# Reading a Nanobody Interface on a Dodecin-Like Protein

## The site and the starting binder

This site poses a mixed chemical problem. One part is a helix face lined with greasy side chains, which are best covered by other greasy side chains. Beside it runs a strand whose backbone offers polar groups that need hydrogen-bonding partners, and charged residues sit around both. A binder has to satisfy all of this at once.

The target was a dodecin domain-containing protein from bacteria. Dodecins are small proteins best known for binding flavins. The binder was a nanobody, a single antibody domain that makes most of its contacts through three loops, CDR1 to CDR3. All structures and outcomes here were computed by a prediction model, not measured, and real binding may differ.

Target sequence: MSPTSNRSRHLEVVAQSKRGMIDAVRQALLGAHRRLGSLDCCEAELLSQIVRKGRTRSYEITLSVTQRPLRQTHGS

Starting binder sequence: QVQLVEYGGGSVQAGGYLRLSCVASGSTSSIYVMGWYRQAPGKERELVASIFSSGYINYADSVKGRFTISRDNAKNTVYLQMNSLKPEDTAVYYCAAVSLSNLSSIYWGQGTQVTVSS

Residues are numbered sequentially along each chain, not by an antibody scheme. On the target, Met21 to Leu30 supply the helix face and Cys42 to Leu46 the strand. In the starting model, the binder's Tyr32 and Val33 (CDR1) and Val98, Leu100, Leu103 and Ile106 (CDR3) covered the helix, while Phe52 and Tyr56 (CDR2) reached the strand. Each round below tested mutations on the template, meaning the best design so far.

## CDR1 and CDR3 over the helix

Round 1 tested Ala96Arg and Ile106Trp, both in CDR3. The outcome of this pair was a predicted loss of binding, plain in size, so the template stayed as it was. Ala96 had only brushed the target's Ile22, and Ile106 had rested on the target's Asp23. The model could not place either new side chain reliably. Both are larger than the ones they replaced, and they were probably hard to accommodate.

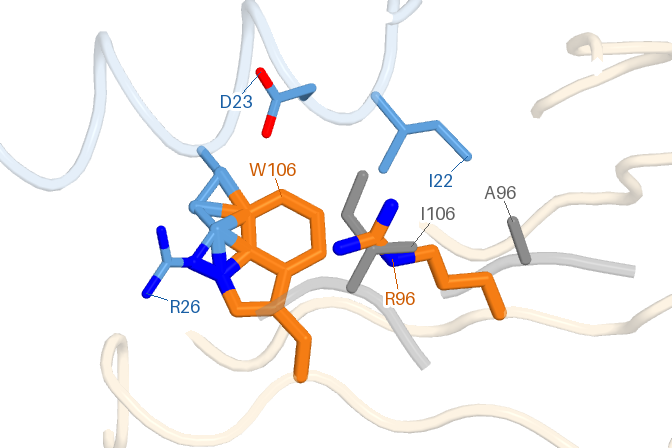
Close-up of Ala96Arg and Ile106Trp near target residues Ile22, Asp23 and Arg26, with the old side chains in gray, the new ones in orange and the target's residues in blue. Each close-up shows one of several predicted models, with close polar atoms joined by dashes; the text goes by what most predictions agree on, which may be fewer bonds.

Round 2 combined Tyr32Val in CDR1 with Ile106Val in CDR3. Predicted binding was greatly improved relative to the template, and both mutations were carried forward. Tyr32 had touched the target's Val25, Leu29 and Ala44, with a side-chain hydrogen bond to the Ala44 backbone; Val32 kept only Leu29. Val106 held on to Asp23 and added Ile22. That new greasy contact may have helped, but the pair was never separated, and the contacts lost at position 32 leave the size of the gain unexplained.

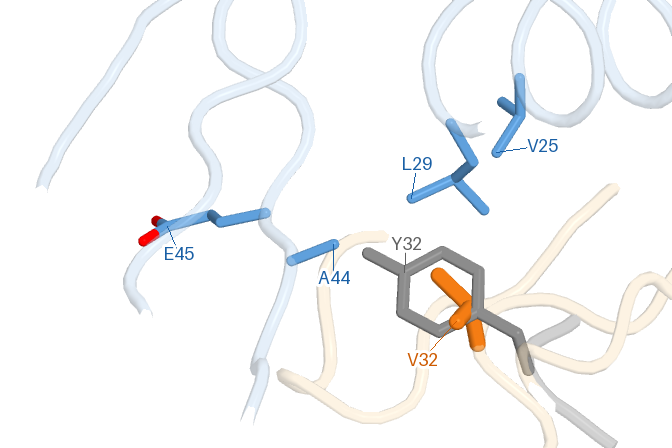
Close-up of Tyr32Val near target residues Val25, Leu29, Ala44 and Glu45.

## CDR2 against the strand

Round 3 tested Phe52Tyr and Ser53Leu, neighbors in CDR2. It seems that this pair, placed in the template, was strongly unfavorable to predicted binding, and it was dropped. Phe52 had lain against the target's Val25 and Leu46, while Ser53 had grazed Ala44. Neither replacement settled into a reliable position. Tyrosine brings a polar hydroxyl to a spot where phenylalanine had greasy neighbors, which may be part of the reason.

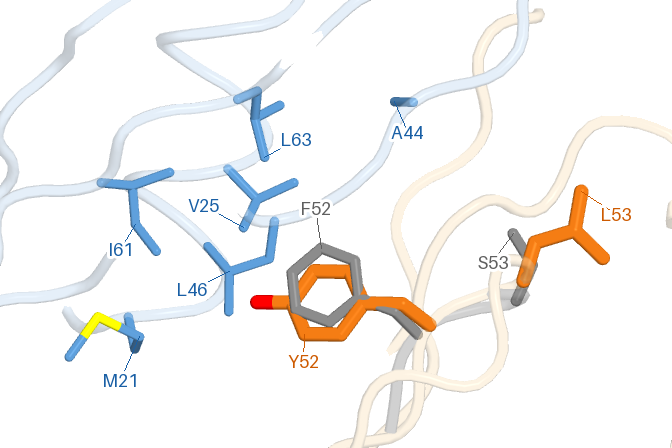
Close-up of Phe52Tyr and Ser53Leu near target residues Val25, Ala44, Leu46 and Leu63.

Round 4 paired Gly35Leu, in CDR1, with Phe52Tyr. The model's output for the pair was severely impaired binding, and the template was kept. Leu35 found no steady partner on the target, and Tyr52 kept Leu46 but lost Val25. Nearby, the binder's Val33 lost Ile22 and Val25, and its Leu47 lost Ile22. Ser53 gained a side-chain hydrogen bond to the Ala44 backbone, evidently too little to compensate. Putting a bulky side chain where glycine has none probably disturbed these neighbors.

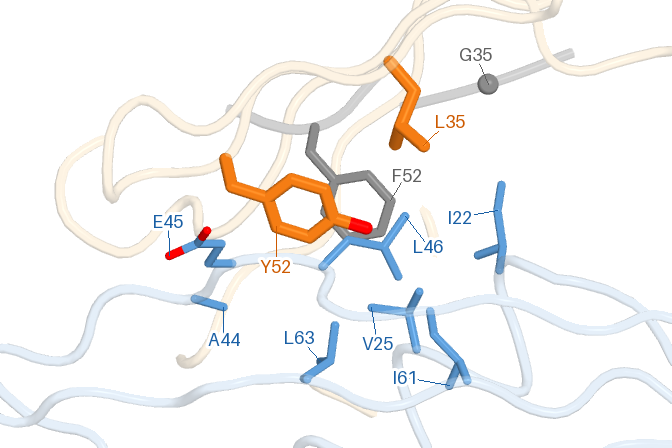
Close-up of Gly35Leu and Phe52Tyr near target residues Ile22, Val25, Ala44 and Leu46.

## CDR3 between helix and strand

Round 5 tested Gly35Ser with Leu100Tyr, the latter in CDR3. Adding this pair should make binding no different, according to the prediction, and the template did not change. Ser35 grazed Ile22 just as Gly35 had. Tyr100 kept its predecessor's contacts with the target's Leu29 and Cys42, added Leu39, and formed side-chain hydrogen bonds to the backbone of Cys42 and Ala44. Meanwhile Val33 lost Val25, and both Leu47 and Ser50 lost Ile22. Gains and losses may simply have offset each other.

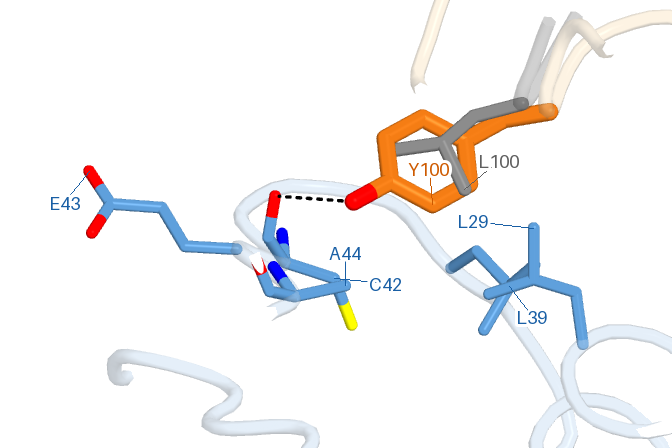
Close-up of Leu100Tyr near target residues Leu29, Leu39, Cys42 and Ala44.

Round 6 joined Ser50Ala in CDR2 to Leu100Val in CDR3. The outcome of the pair was a plain predicted gain in binding, and both entered the template. Ala50 kept its predecessor's contact with Ile22. Val100 stayed on Leu29 and exchanged Cys42 for Leu39. Elsewhere, Ser53 gained a side-chain hydrogen bond to the Ala44 backbone, while Asn58 lost one to Gln49. Removing a hydroxyl beside greasy Ile22 may have helped, though nothing here isolates it from the change at position 100.

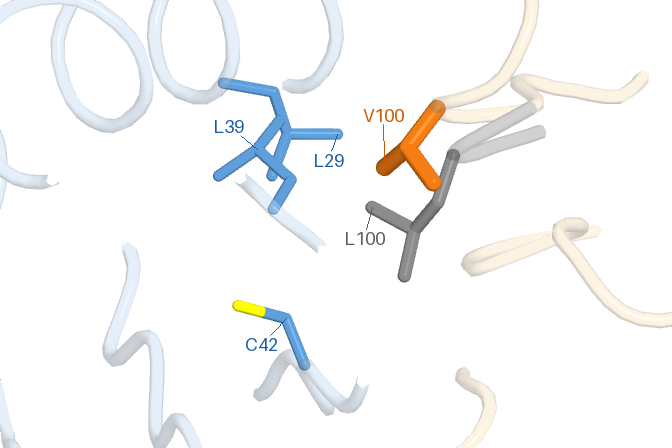
Close-up of Leu100Val near target residues Leu29, Leu39 and Cys42.

Round 7 tested Val100Thr and Ser105His, both in CDR3. Predicted binding was plainly improved relative to the template, and both mutations were kept. Their own contacts hardly account for it: Thr100 kept Leu39 but lost Leu29, and His105 brushed Arg26 much as Ser105 had. The notable change lay elsewhere, where the binder's framework residue Glu44 formed a salt bridge with the target's Arg57. Opposite charges attract, so this may explain some of the gain.

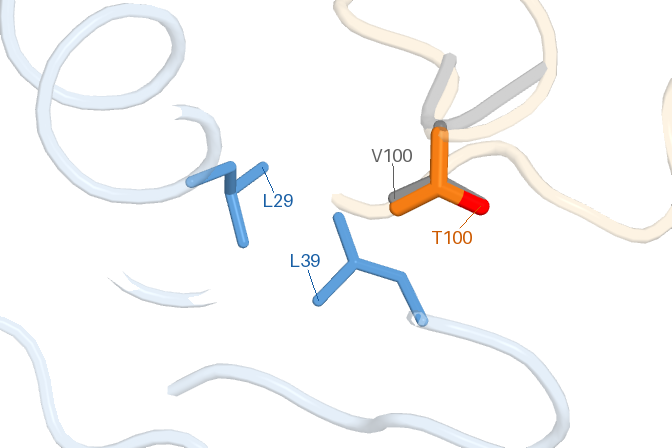
Close-up of Val100Thr near target residues Leu29 and Leu39.

## The polar rim of CDR2 and its CDR3 neighbor

Round 8 paired Ser54Asn with Asn58Phe, both in CDR2. It seems that this pair was strongly unfavorable to predicted binding in the template, and it was rejected. Asn54 preserved the side-chain hydrogen bond to the Ala44 backbone, and Phe58 rested more firmly on Met21 and Gln49 than Asn58 had. However, Val32 lost Ala44, Phe52 lost Met21, and Ser53 lost its own hydrogen bond to the Ala44 backbone. That missing bond may have contributed, but the contacts do not clearly explain so large a drop.

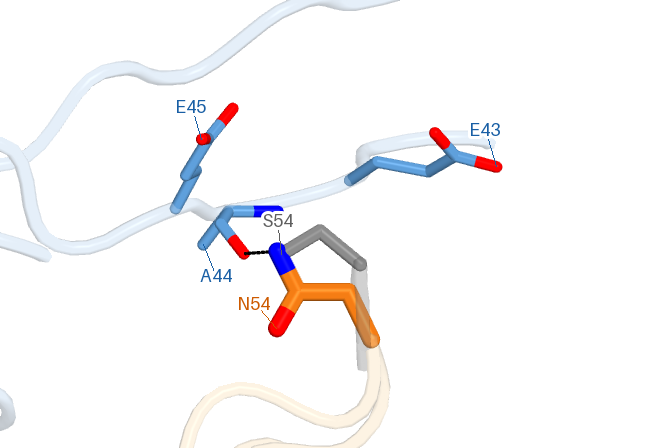
Close-up of Ser54Asn near target residues Glu43, Ala44 and Glu45.

Round 9 tested Ser54Arg with Ser104Tyr, the second in CDR3. The model's output was again severely impaired binding, and the template stood. Arg54 gave up the hydrogen bond to the Ala44 backbone for a salt bridge with the target's Glu43. Tyr104 gained a hydrogen bond from its backbone to Arg26, which Ser104 had only grazed. Val32 lost Ala44, and Ser53 lost its hydrogen bond there. The new charge pair apparently did not repay the hydrogen bonds lost at the strand.

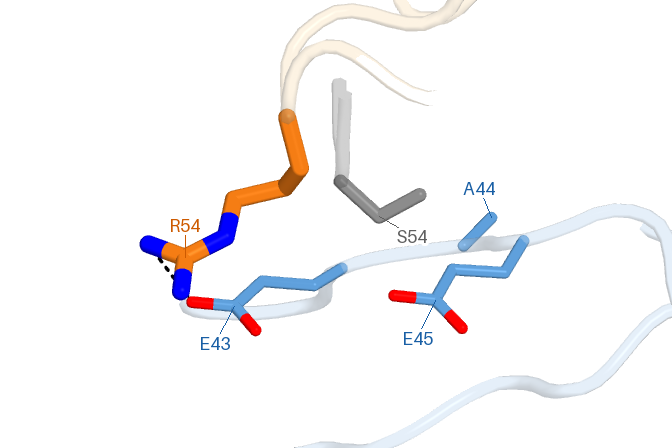
Close-up of Ser54Arg near target residues Glu43, Ala44 and Glu45.

Round 10 combined Tyr56Phe in CDR2 with Ser104Leu in CDR3. Adding this pair should make binding much weaker, the model predicted, so neither was kept. Phe56 still lay on Leu46 but lost Glu45. Leu104 gained a backbone hydrogen bond to Arg26, while Phe52 lost contact with Ala44 and Ser53 lost its hydrogen bond to the Ala44 backbone. Phenylalanine lacks tyrosine's hydroxyl, leaving nothing polar to face charged Glu45, which is one plausible reason.

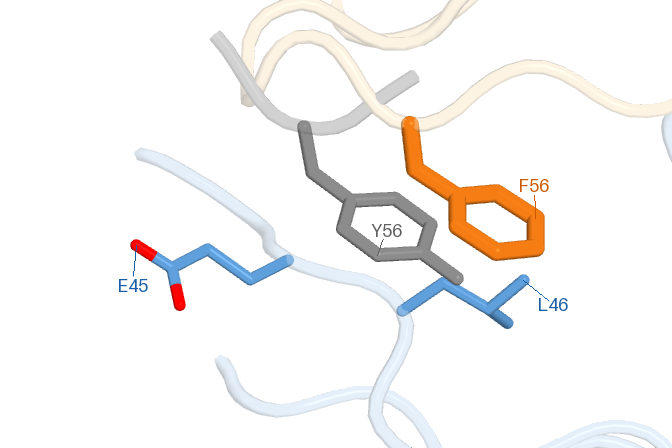
Close-up of Tyr56Phe near target residues Glu45 and Leu46.

## The CDR3 side chains on the helix

Round 11 tested Val98Met and Val106Ala. The outcome of the pair was a large predicted loss of binding, and the template was unchanged. Met98 kept both of its predecessor's partners, Ile22 and Arg26. Ala106 kept Ile22 but lost Asp23, perhaps because it is smaller than valine. Around them, Val32 lost Leu29, Val33 lost Val25 and Leu47 lost Ile22, while Ser54, Thr100 and Leu103 each picked up a contact. This mixed picture does not fully account for the size of the drop.

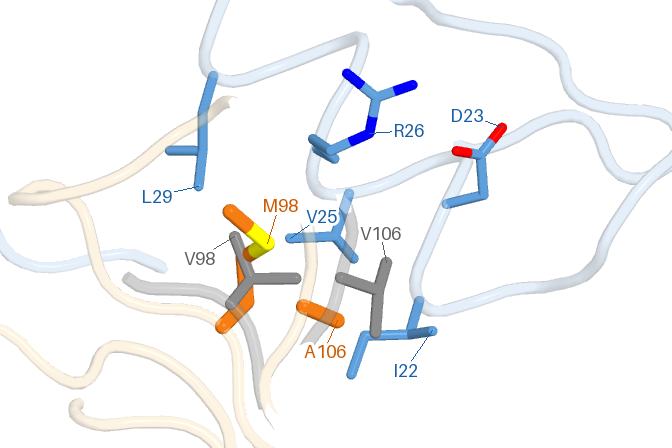
Close-up of Val98Met and Val106Ala near target residues Ile22, Asp23, Val25, Arg26 and Leu29.

Round 12 paired Ser54Pro in CDR2 with Leu103Met in CDR3. Predicted binding was greatly weakened relative to the template, and the pair was dropped. Ser54 had held the Ala44 backbone through its side chain. Leu103 had covered Arg26, Leu29 and Leu30 and made a backbone hydrogen bond to Arg26. The model could not place either replacement reliably. Proline's side chain cannot form the hydrogen bond that serine's did, a likely part of the problem.

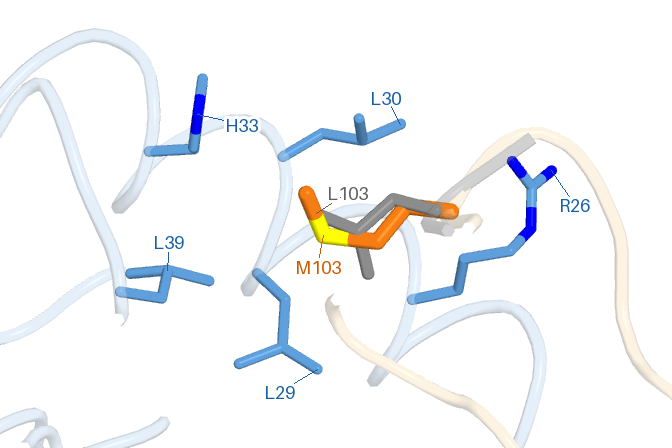
Close-up of Leu103Met near target residues Arg26, Leu29, Leu30 and Leu39.

## The center of CDR2

Round 13 tested Ala50Leu and Ser53Asn. It seems that this pair was favorable to predicted binding, by a plain margin, and both joined the template. Leu50 rested firmly on Met21 and Ile22, which Ala50 had only skimmed. Asn53 kept the side-chain hydrogen bond to the Ala44 backbone, added one to the Cys42 backbone, and touched Glu43. Val32, Val33 and Leu47 each lost a contact. A larger greasy side chain suits Met21 and Ile22, but the two mutations were not separated.

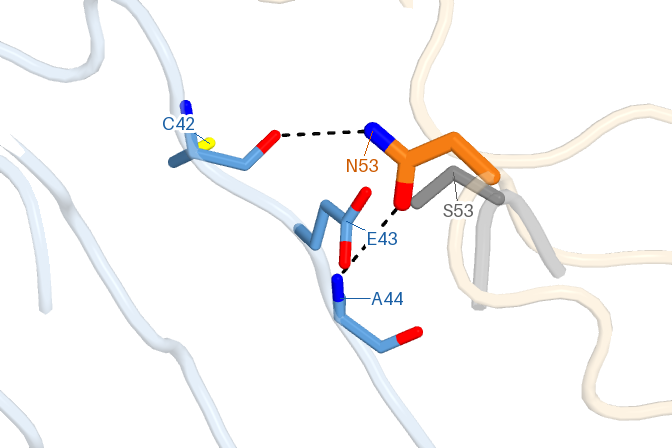
Close-up of Ser53Asn near target residues Cys42, Glu43 and Ala44.

Round 14 combined Asn53Asp with Val106Ser. The model's output for the pair was severely impaired binding, and the template was retained. Asp53 kept its contact with Glu43 and the hydrogen bond to the Ala44 backbone, but lost the one to Cys42. Ser106 merely skimmed Ile22, Asp23 and Arg26, and Leu50 lost Ile22. Aspartate and Glu43 are both negatively charged, so repulsion between them is a reasonable suspect.

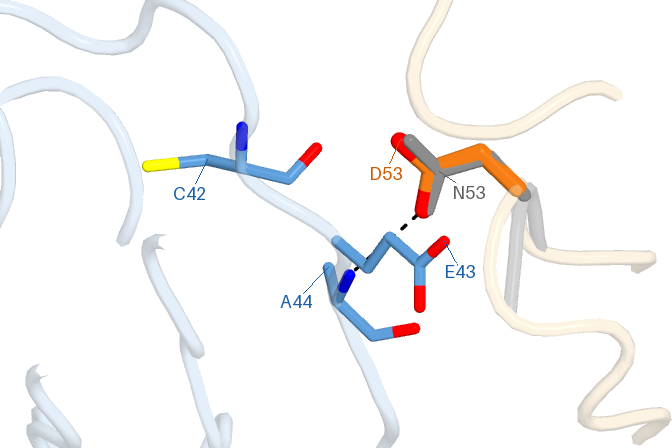
Close-up of Asn53Asp near target residues Cys42, Glu43 and Ala44.

Round 15 tested Asn53Ser, which restored the earlier residue, alongside Val106Leu. Adding this pair should make binding much weaker, by the prediction, and it was not adopted. Ser53 kept the hydrogen bond to the Ala44 backbone but lost Cys42 and Glu43, as might be expected of a shorter side chain. Leu106 kept Ile22 and Asp23 and gained Arg26. Phe52 gained Glu45, while Leu50 lost Ile22. More contact at position 106 did not bring a better result.

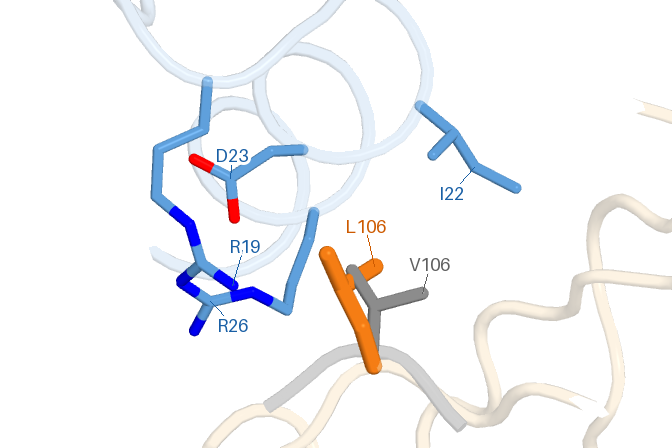
Close-up of Val106Leu near target residues Ile22, Asp23 and Arg26.

## Where the loops meet the helix and strand

Round 16 paired Val98Ala with Thr100Leu, both in CDR3. The outcome of the pair was a plain predicted loss of binding, and the template stayed put. Ala98 only skimmed Ile22 and Arg26, where Val98 had rested firmly. Leu100 kept Leu39 and gained Leu29 and Cys42, and Val33 exchanged Ile22 for Val25. The smaller side chain at position 98 probably covered the helix less well, and the added contacts at position 100 did not make up for it.

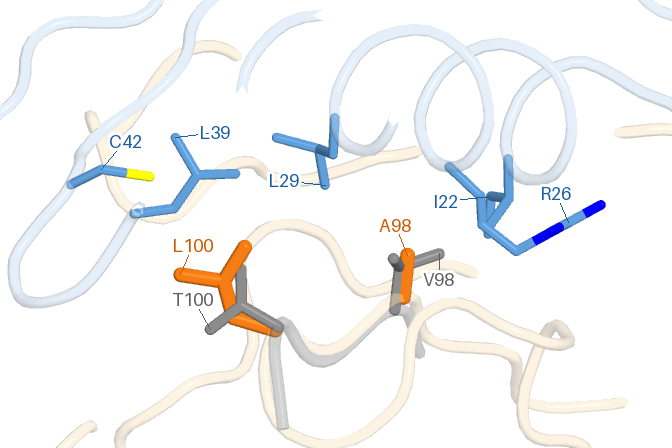
Close-up of Val98Ala and Thr100Leu near target residues Ile22, Arg26, Leu29, Leu39 and Cys42.

Round 17 tested Leu50Ile and Phe52Tyr in CDR2. Predicted binding was plainly weakened relative to the template, and neither was kept. Ile50 lost Met21 and only grazed Ile22. Tyr52 kept Val25, Ala44 and Leu46 and even added Glu45 and Leu63. The visible loss was therefore at position 50, where the differently shaped side chain seems to have fitted less well, though the pair cannot be split.

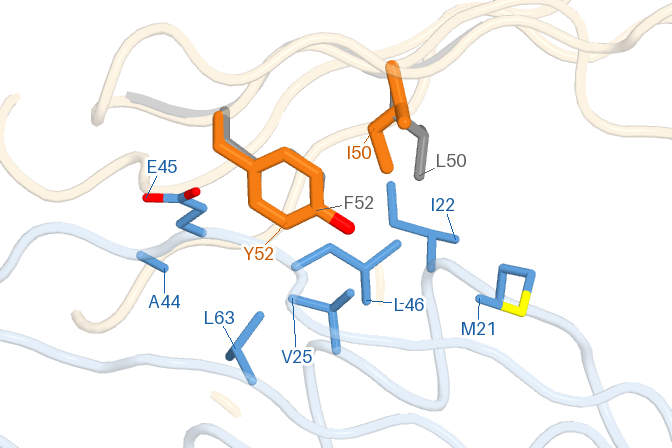
Close-up of Leu50Ile and Phe52Tyr near target residues Met21, Ile22, Val25, Ala44 and Leu46.

Round 18 combined Asn58Leu in CDR2 with Val106Thr in CDR3. It seems that this pair was inconsequential for predicted binding, and the template was left alone. Leu58 lay on Leu46, as Asn58 had. Thr106 kept Ile22 but lost Asp23. Threonine is close to valine in size, which may be why so little changed.

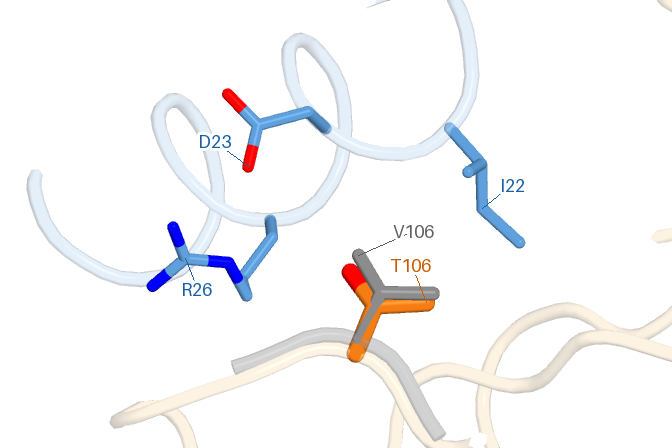
Close-up of Val106Thr near target residues Ile22, Asp23 and Arg26.

The best design overall was the template set in round 13. It carried Tyr32Val, Ser50Leu, Ser53Asn, Leu100Thr, Ser105His and Ile106Val, and was predicted to bind far better than the starting binder.

Final binder sequence: QVQLVEYGGGSVQAGGYLRLSCVASGSTSSIVVMGWYRQAPGKERELVALIFNSGYINYADSVKGRFTISRDNAKNTVYLQMNSLKPEDTAVYYCAAVSTSNLSHVYWGQGTQVTVSS

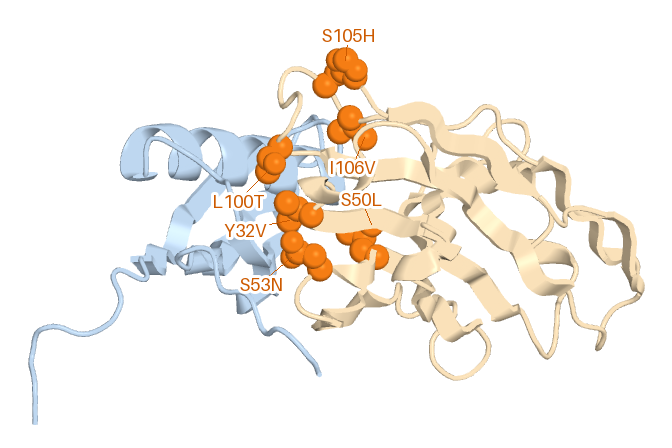
The whole final complex, with the target in pale blue, the binder in pale orange, and the side chains that differ from the start shown as orange spheres.

## What this target wants from a binder

Most mutations were tested in pairs, so these lessons are what the predictions favor, not proven rules for single positions.

Against the helix, the predictions favor greasy side chains of fitting size. Leu50 covered Met21 and Ile22, Val98 covered Ile22 and Arg26, and Leu103 covered Leu29 and Leu30. Alternatives to these, including methionine at 98 and 103, appeared only in pairs that lost. Position 106 seems to want a modest side chain: valine and threonine scored alike, while alanine, serine, leucine and tryptophan all came in losing pairs.

Along the strand, the predictions favor short polar side chains that can hydrogen-bond to the backbone. Ser54 held Ala44, and Asn53 held Ala44 and Cys42. Every replacement of Ser54 came in a strongly losing pair, even asparagine, which kept the hydrogen bond. A negative charge at position 53, beside Glu43, is best avoided. Phe52 is worth keeping, since tyrosine there lost with three different partners, and Tyr56 looks useful beside Glu45 and Leu46.

Some positions appear more forgiving. Leucine at 58 made no difference, although phenylalanine there was part of a losing pair. Position 100 took valine and then threonine in winning pairs, so maximum greasy contact was not required. In the framework, Tyr37 hydrogen-bonded to the backbone of Met21 and Ile22, and Glu44 paired with Arg57; neither was varied, and both seem worth preserving.

The broadest lesson is that adding a contact is not the same as improving an interface. Several losing pairs gained a hydrogen bond, a salt bridge or greasy contact while neighboring residues lost theirs. A mutation here is best judged by what it does to the whole surface.